# Fitting a nanobody to a hydrophobic patch on a DUF192 protein

The surface this nanobody covers is a mostly hydrophobic patch on a DUF192 domain-containing protein from Eubacteriales. A helix and nearby loops present leucine, methionine and phenylalanine side chains, with arginines and other polar residues among them.

Target sequence: MKIIKVQRIITANTFLKRLRGYMFTEKPNIKEVLILEDCSSIHTFNMKFELDVLFLDEDDRVIKVLRGLKRRKIIPTVLDCVKVVEAASPLFSSVEPNECIRFEKND

Starting nanobody: QVQLQESGGGLVQPGGSLRLSCAASGSNPDLLFTGWYRQPPGKQREWVATIFIDGGTLYADSVKGRFAISRDNAKNTVYLQMNDLKPEDTAVYYCNAVNEYGESWGQGTQVTVSS

In silico complex, binder last:
């Protein structure tokens, strides 16, 4: 289990929150993750910064890692993915496939 | 492939209004969001407004309160109502739409605000 410590965790648990994601928002000035629940695909249209992205299975195991994902991309459904985690690059630079991941707030 | 056709551009005096239209056609255009961009003379294209599949809207700061984006689902058409137009709004306006397969652009329509 790899623990990633961050200053803020945002959860997107509705279709519309997941669709909007980080669209039109400035790059966070703190370590932050956006967790897209019940999600297996993403887009980067109208992004203002590059993303690092984790695709997780039901056991929080990394199926796929995308680093420095550029704007104007669609990533189709990732098999067995139930949760996606987005962050500004390069937050996930050391995360590898098959690692089990947990996020903890720095408080 | 979704095809987009803009219309409604033209010449208008400062303080005037125009309504742009973006008609979508093609096989079953289940659009996640549709938006307007503009390219002022000699400048890079910039985002103006977006309407999402649920009807939610977002605007660039430079047009908030003056522009309104809306959709008529029966006509598969998205509108941009532009009020209180200023010379800096002069640009080619492009419609953009995104579905699960990618994005599509219209050809652009010229808006000129000149006294």
């Amino acid at each position: 289990m790899k623990i990633i410590k961050v200053q803020r965790i945002i959860t997107a648990n509705t279709f519309l929150k997941r669709l909007r994601g980080y669209m039109f928002t400035e790059k966070p000035n703190i370590k932050e993750v956006l967790i897209l629940e019940d999600c297996s695909s993403i887009h980067t249209f109208n992004m203002k910064f590059e993303l690092d992205v984790l695709f997780l299975d039901e056991d929080d195991r990394v199926i796929k890692v995308l680093r420095g994902l550029k704007r104007r991309k669609i990533i189709p459904t990732v098999l067995d993915c139930v949760k996606v985690v987005e962050a500004a690059s390069p937050l996930f630079s050391s995360v590898e496939p098959n690692e089990c991941i947990r996020f903890e707030k720095n408080d | 492939q979704v095809q987009l056709q803009e219309s409604g551009g033209g010449l208008v005096q400062p303080g005037g209004s125009l309504r742009l239209s973006c008609a979508a056609s093609g096989s079953n255009p289940d659009l996640l969001f549709t938006g307007w961009y503009r390219q002022p003379p000699g400048k890079q294209r910039e985002w103006v407004a977006t309407i999402f599949i649920d009807g939610g809207t977002l605007y660039a700061d430079s047009v908030k309160g003056r522009f309104a984006i809306s959709r008529d689902n029966a006509k598969n058409t998205v509108y941009l109502q532009m009020n209180d137009l200023k010379p800096e709004d002069t640009a080619v306006y492009y419609c953009n739409a995104v579905n699960e397969y990618g994005e599509s652009w219209g050809q652009g329509t010229q808006v000129t605000v000149s006294s």

Numbering is sequential along each chain, with no antibody scheme applied. All structures and effects below are a structural model's predictions, plausible but not verified by experiment.

At the start, the binder's CDR2 lies against the target's helix (F15, L16, L19, R20) and the loop residues M23 and F24. CDR1 bridges from target L19 to H43 and F45, while CDR3 meets F45 and R72. Each mutant is built from, and compared with, the best design so far, which I call the reference.

## 1. F52W, I53M and L58M

Given F52W, I53M and L58M, the model expects diminished binding. All three are in CDR2. In the reference, F52 rests on target L19, R20 and M23, I53 on target F15, and L58 on target F24. The mutant has no reliable bound structure. A larger ring and two flexible methionines may disturb the fit, but their effects cannot be separated.

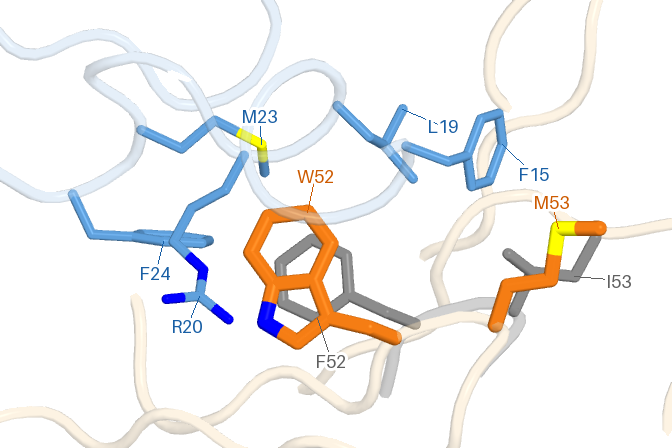
F52W and I53M, with old side chains in gray, new ones in orange, and target F15, L19, R20, M23 and F24 in blue. Only one of the repeated predictions is pictured each time, with dashes for its possible hydrogen bonds; some don't hold up in repeat predictions, and the text doesn't count them.

## 2. D54T

The predicted outcome of D54T is a loss of binding. D54 in CDR2 lies against target L16. Threonine removes the charge and adds a methyl group, which looks reasonable beside a leucine, yet the model cannot place this mutant with confidence. The contacts do not explain the loss.

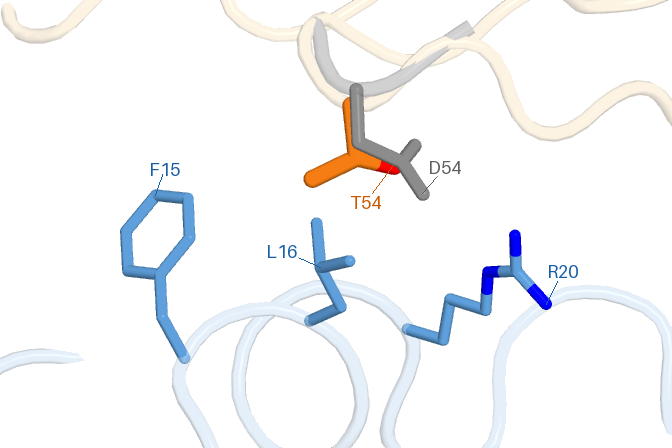
D54T laid onto the reference pose, beside target F15, L16 and R20.

## 3. F52M, Y101P and E103D

Here F52M, Y101P and E103D are examined together, and predicted binding is diminished. Besides removing the CDR2 ring that sits on the helix, they alter CDR3, where Y101 grazes target I74 and E103 both leans on target F45 and forms a salt bridge with R72. No dependable pose emerges. The missing ring, a backbone constrained by proline and the shorter reach of aspartate are all possible causes.

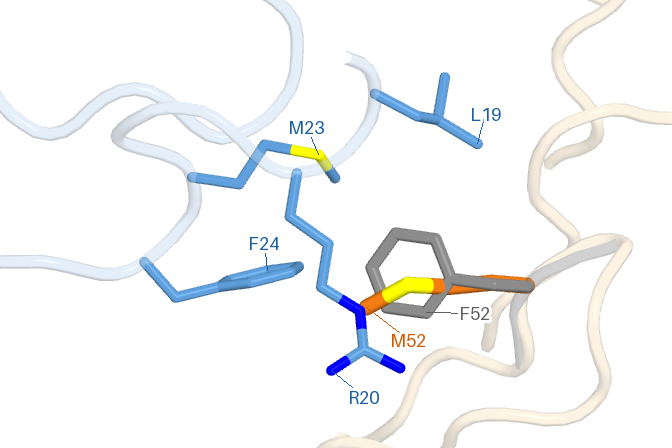
F52M laid onto the reference pose, with target L19, R20, M23 and F24.

## 4. F52L

After F52L, the nanobody is predicted to bind more loosely. This isolates the CDR2 position facing target L19, R20 and M23. The mutant's placement is uncertain, so leucine's contacts are unknown. Since leucine is also hydrophobic, I infer that the size or flat shape of the ring matters.

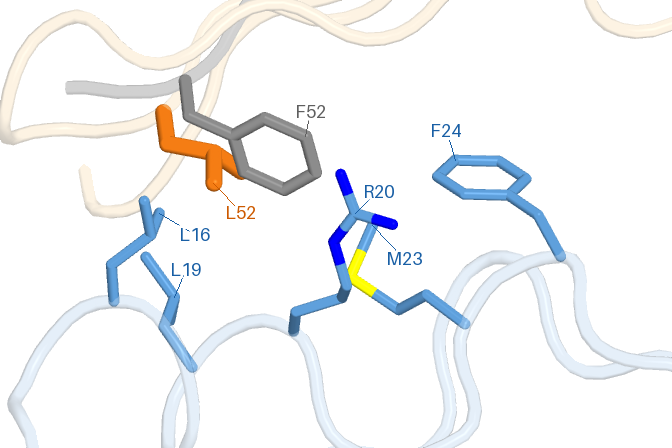
F52L among target L16, L19, R20, M23 and F24.

## 5. V98I

Given V98I, the model expects weaker binding. V98 in CDR3 sits against target F45, as do the binder's F33 and E103. Isoleucine adds just one carbon, but the model no longer settles on a bound arrangement. There may be little spare room around that target ring.

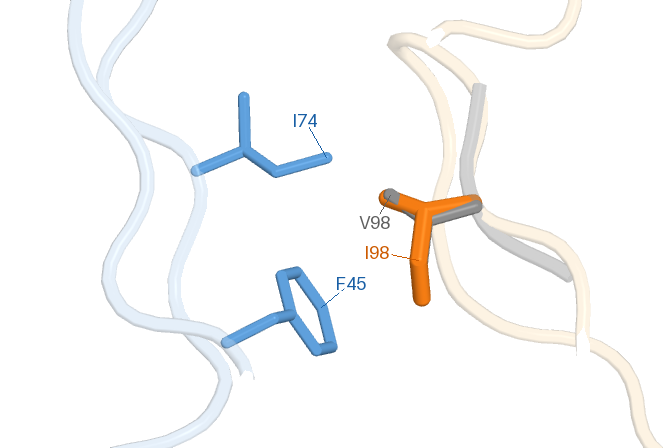
V98I next to target F45 and I74.

## 6. I53L

The computed outcome of I53L is a loss of binding. I53 is CDR2's contact with target F15. Leucine has the same volume but branches one carbon farther from the backbone, and it yields no trustworthy pose. That suggests a preference for isoleucine's shape, either against F15 or within the loop.

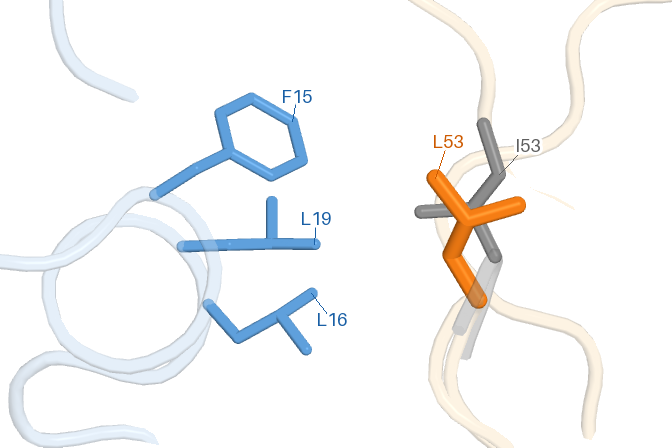
I53L near target F15, L16 and L19.

## 7. G102Y

Here the substitution is G102Y, and modelled binding is diminished by it. G102 in CDR3 only brushes target I74. A tyrosine could in principle cover more of that side chain, but the complex is too uncertain to show it. The ring may not fit, or the loop may need backbone angles that come most easily to glycine.

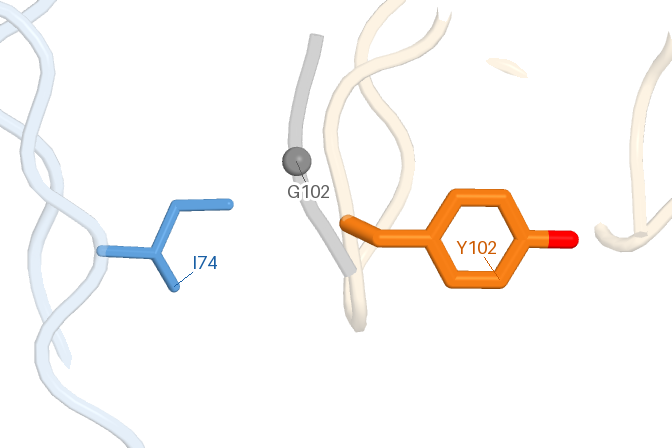
G102Y beside target I74.

## 8. G56S, E100R and Y101R

After G56S, E100R and Y101R, the nanobody is predicted to bind tighter. In CDR2, G56 grazes target R20, and S56 lightly touches L16 as well. In CDR3, positions 100 and 101 only skim target I74, before and after.

Such marginal contacts do not explain the gain. Serine might steady CDR2, or the more positive CDR3 might help, but no single substitution can take the credit. All three are carried into the new reference.

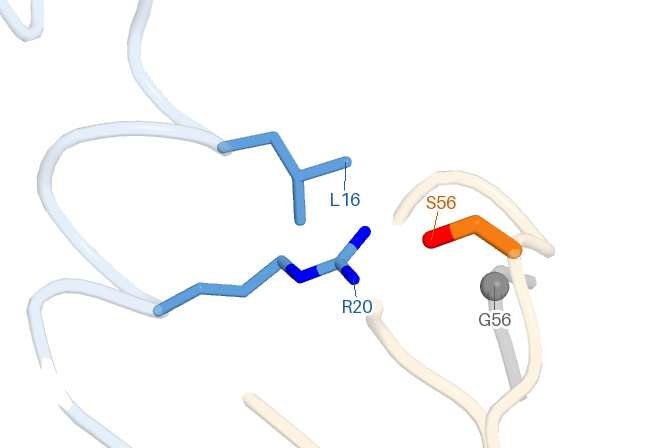
G56S with target L16 and R20.

## 9. D54F

Given D54F, the model expects greatly diminished binding. The CDR2 aspartate contacts target L16, and with F15 nearby, an aromatic ring seems a good chemical match. However, the mutant cannot be positioned reliably. Phenylalanine is perhaps too bulky for the space between the loop and the helix.

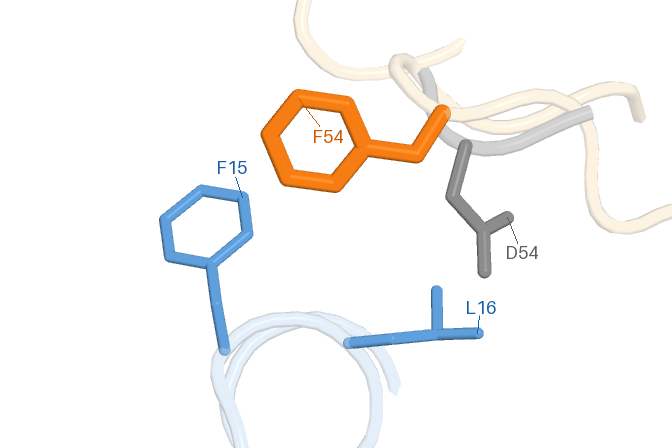
D54F facing target F15 and L16.

## 10. F33Y, L58W and R101V

The predicted outcome of F33Y, L58W and R101V is a large loss of binding. In the reference, F33 in CDR1 nestles among target L19, M23, H43 and F45. L58 in CDR2 now lies against target R20 and F24, and R101 in CDR3 skims target I74. The mutant gives no credible pose. I suspect the added hydroxyl at position 33, since burying one without a partner is costly, but the other substitutions could also be responsible.

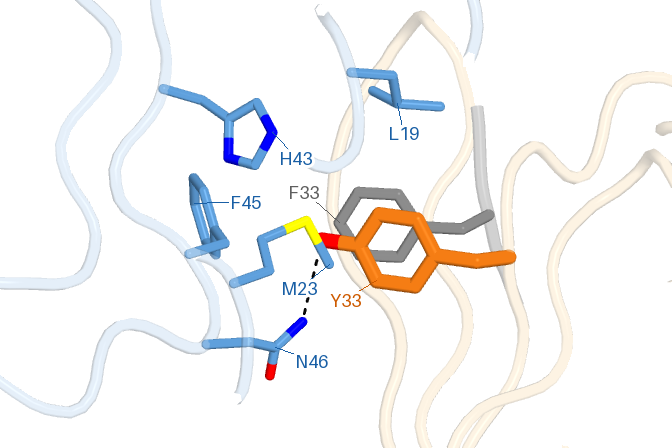
F33Y among target L19, M23, H43, F45 and N46.

## 11. F33S

Here F33S is examined alone, and predicted binding falls sharply. Serine is probably too small and polar to replace a ring that spans target L19, M23, H43 and F45, and the model finds no convincing way to seat the binder. This points to F33 as an anchor linking the target's helix and loops.

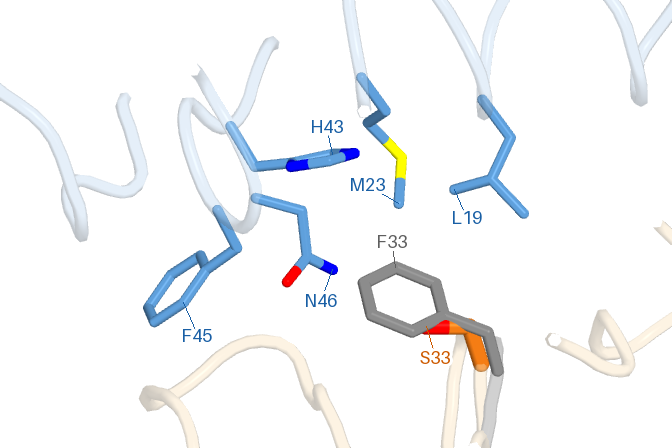
F33S with target L19, M23, H43, F45 and N46.

## 12. L58D

After L58D, the nanobody is expected to bind more loosely. The CDR2 leucine rests against target R20 and F24, whereas aspartate forms a salt bridge with R20 and gives up F24. The charge pair apparently does not repay the lost hydrophobic contact, so a new salt bridge should be weighed against what it replaces.

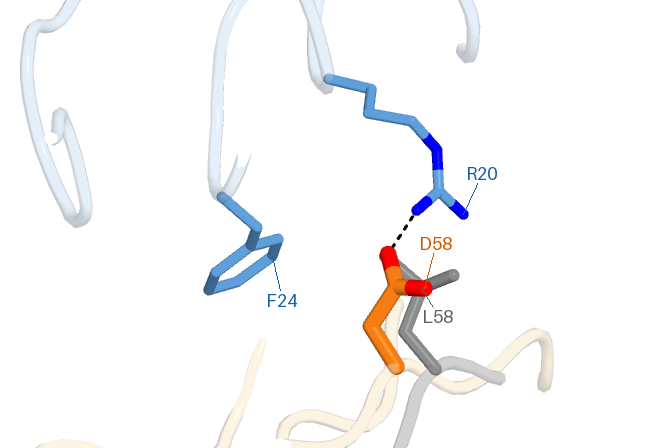
L58D beside target R20 and F24.

## 13. F52S

Given F52S, the model expects much weaker binding. In the current reference, this CDR2 ring covers target L16 as well as L19, R20 and M23. With serine, the bound arrangement becomes uncertain. Removing the ring probably leaves a gap over the helix that a small hydroxyl-bearing side chain cannot fill.

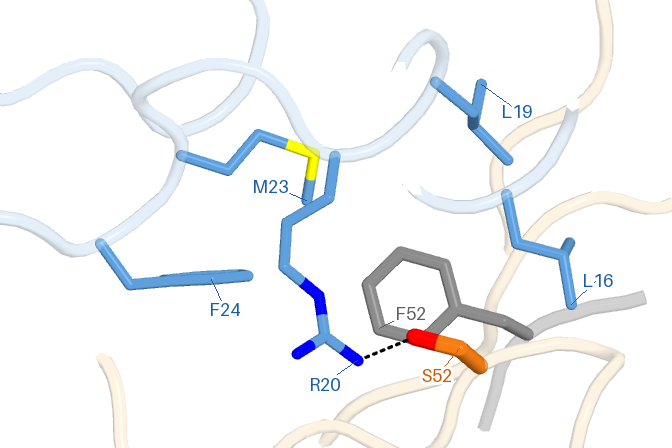
F52S facing target L16, L19, R20, M23 and F24.

## 14. D54T

The predicted outcome of D54T on the current reference is a gain in binding. Where aspartate contacts only target L16, threonine reaches F15 too, and the binder's S56 now settles against L16. A small, uncharged side chain with a methyl group plausibly suits this nonpolar stretch of helix. T54 joins the reference.

The same substitution is unfavorable in mutant 2. The two backgrounds differ only by G56S, E100R and Y101R, so its effect depends on at least one of them. Nearby S56 is the natural candidate, though no mutant isolates it.

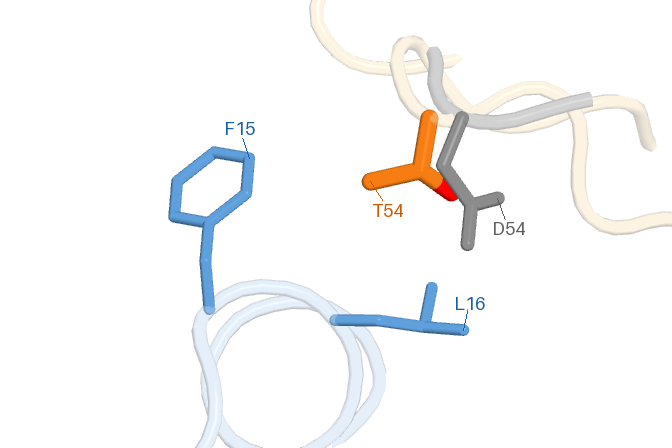
D54T against target F15 and L16.

## 15. T54D, L58V and R100P

Here T54D, L58V and R100P are examined, and modelled binding is greatly diminished. D54 keeps target L16 but loses F15. V58 contacts target F24, as L58 does in this reference. In CDR3, R100 brushes target S41 and I74, and proline brushes only I74.

The rest of CDR2 changes too. I53 loses target F15, S56 trades its packing against target L16 for a hydrogen bond to R20, and F52 picks up target F24. Letting go of F15 may be the main cost, but the blame cannot be divided among the three substitutions.

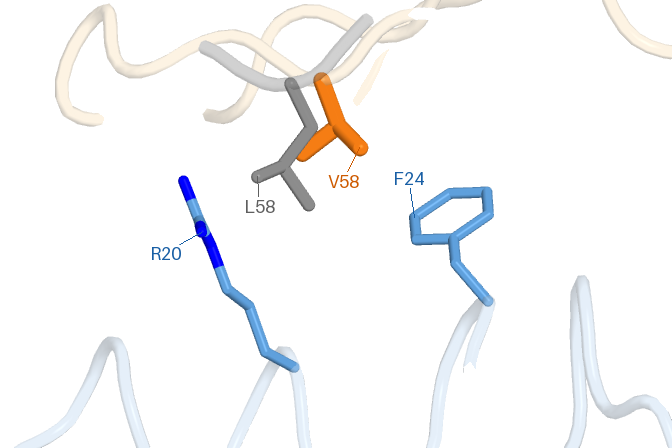
L58V near target R20 and F24.

## 16. L58E

After L58E, the nanobody is expected to bind tighter. Glutamate keeps leucine's contact with target F24 and adds a salt bridge to target R20, while the binder's F52 also gains F24. Compare the aspartate in mutant 12: glutamate's extra methylene seems to let it lie against the ring while its carboxylate pairs with the arginine. E58 is carried forward.

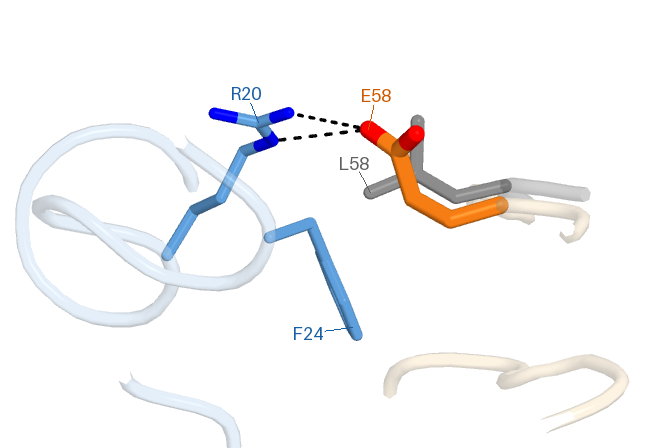
L58E with target R20 and F24.

## 17. E58W

Given E58W, the model expects diminished binding. Tryptophan lies against both target R20 and F24, so there is evidently room for it, but it cannot form the salt bridge. At this CDR2 position, extra aromatic surface appears to be worth less than a charge matched to the arginine.

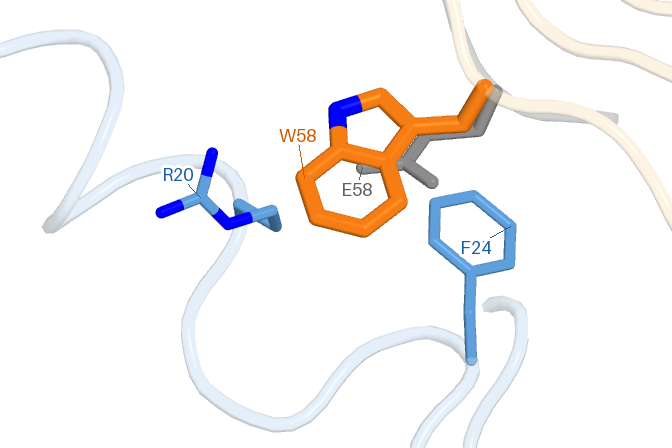
E58W beside target R20 and F24.

## 18. F52L

The computed outcome of F52L on the current reference is a loss of binding. Phenylalanine spans target L16, L19, R20, M23 and F24, whereas leucine retains only L19. The binder's S56 also loses its hold on L16. This agrees with mutant 4 and suggests that the ring both covers the patch and helps seat the neighboring part of CDR2.

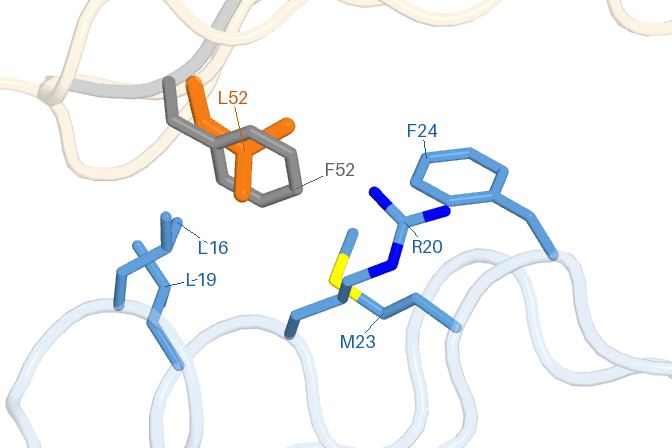
F52L facing target L16, L19, R20, M23 and F24.

## The resulting design

The best design is mutant 16, which carries D54T, G56S, L58E, E100R and Y101R. It is predicted to bind far better than the starting nanobody, and its interface is modelled with confidence.

Final sequence: QVQLQESGGGLVQPGGSLRLSCAASGSNPDLLFTGWYRQPPGKQREWVATIFITGSTEYADSVKGRFAISRDNAKNTVYLQMNDLKPEDTAVYYCNAVNRRGESWGQGTQVTVSS

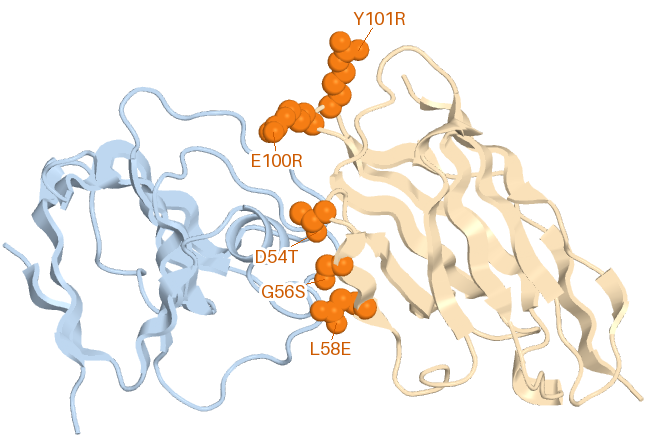
The whole final complex, with the target in pale blue, the binder in pale orange and the side chains that differ from the start as orange spheres.

## What this target wants from a binder

The predictions favor two phenylalanine anchors: F33 among target L19, M23, H43 and F45, and F52 across the helix and onto M23 and F24. Around them, they favor keeping I53 against target F15 and V98 against F45. The final interface also retains the salt bridge from E103 to target R72, and the unvaried contacts of L32 with target L19, W47 and T50 with target F24, and Y37 with target N46.

The clearest predicted gains lie in CDR2. Position 54 does best with a small, neutral threonine against target F15 and L16, a benefit seen only alongside the binder's S56, R100 and R101. Position 58 does best with glutamate, an acid long enough to pair with target R20 while staying on F24.

The model argues against shrinking either anchor, placing aromatic rings at 54 or 102, and giving up either the F24 contact or the salt bridge at 58. It also disfavors I53L and V98I, so on this patch side-chain shape appears to matter along with hydrophobicity.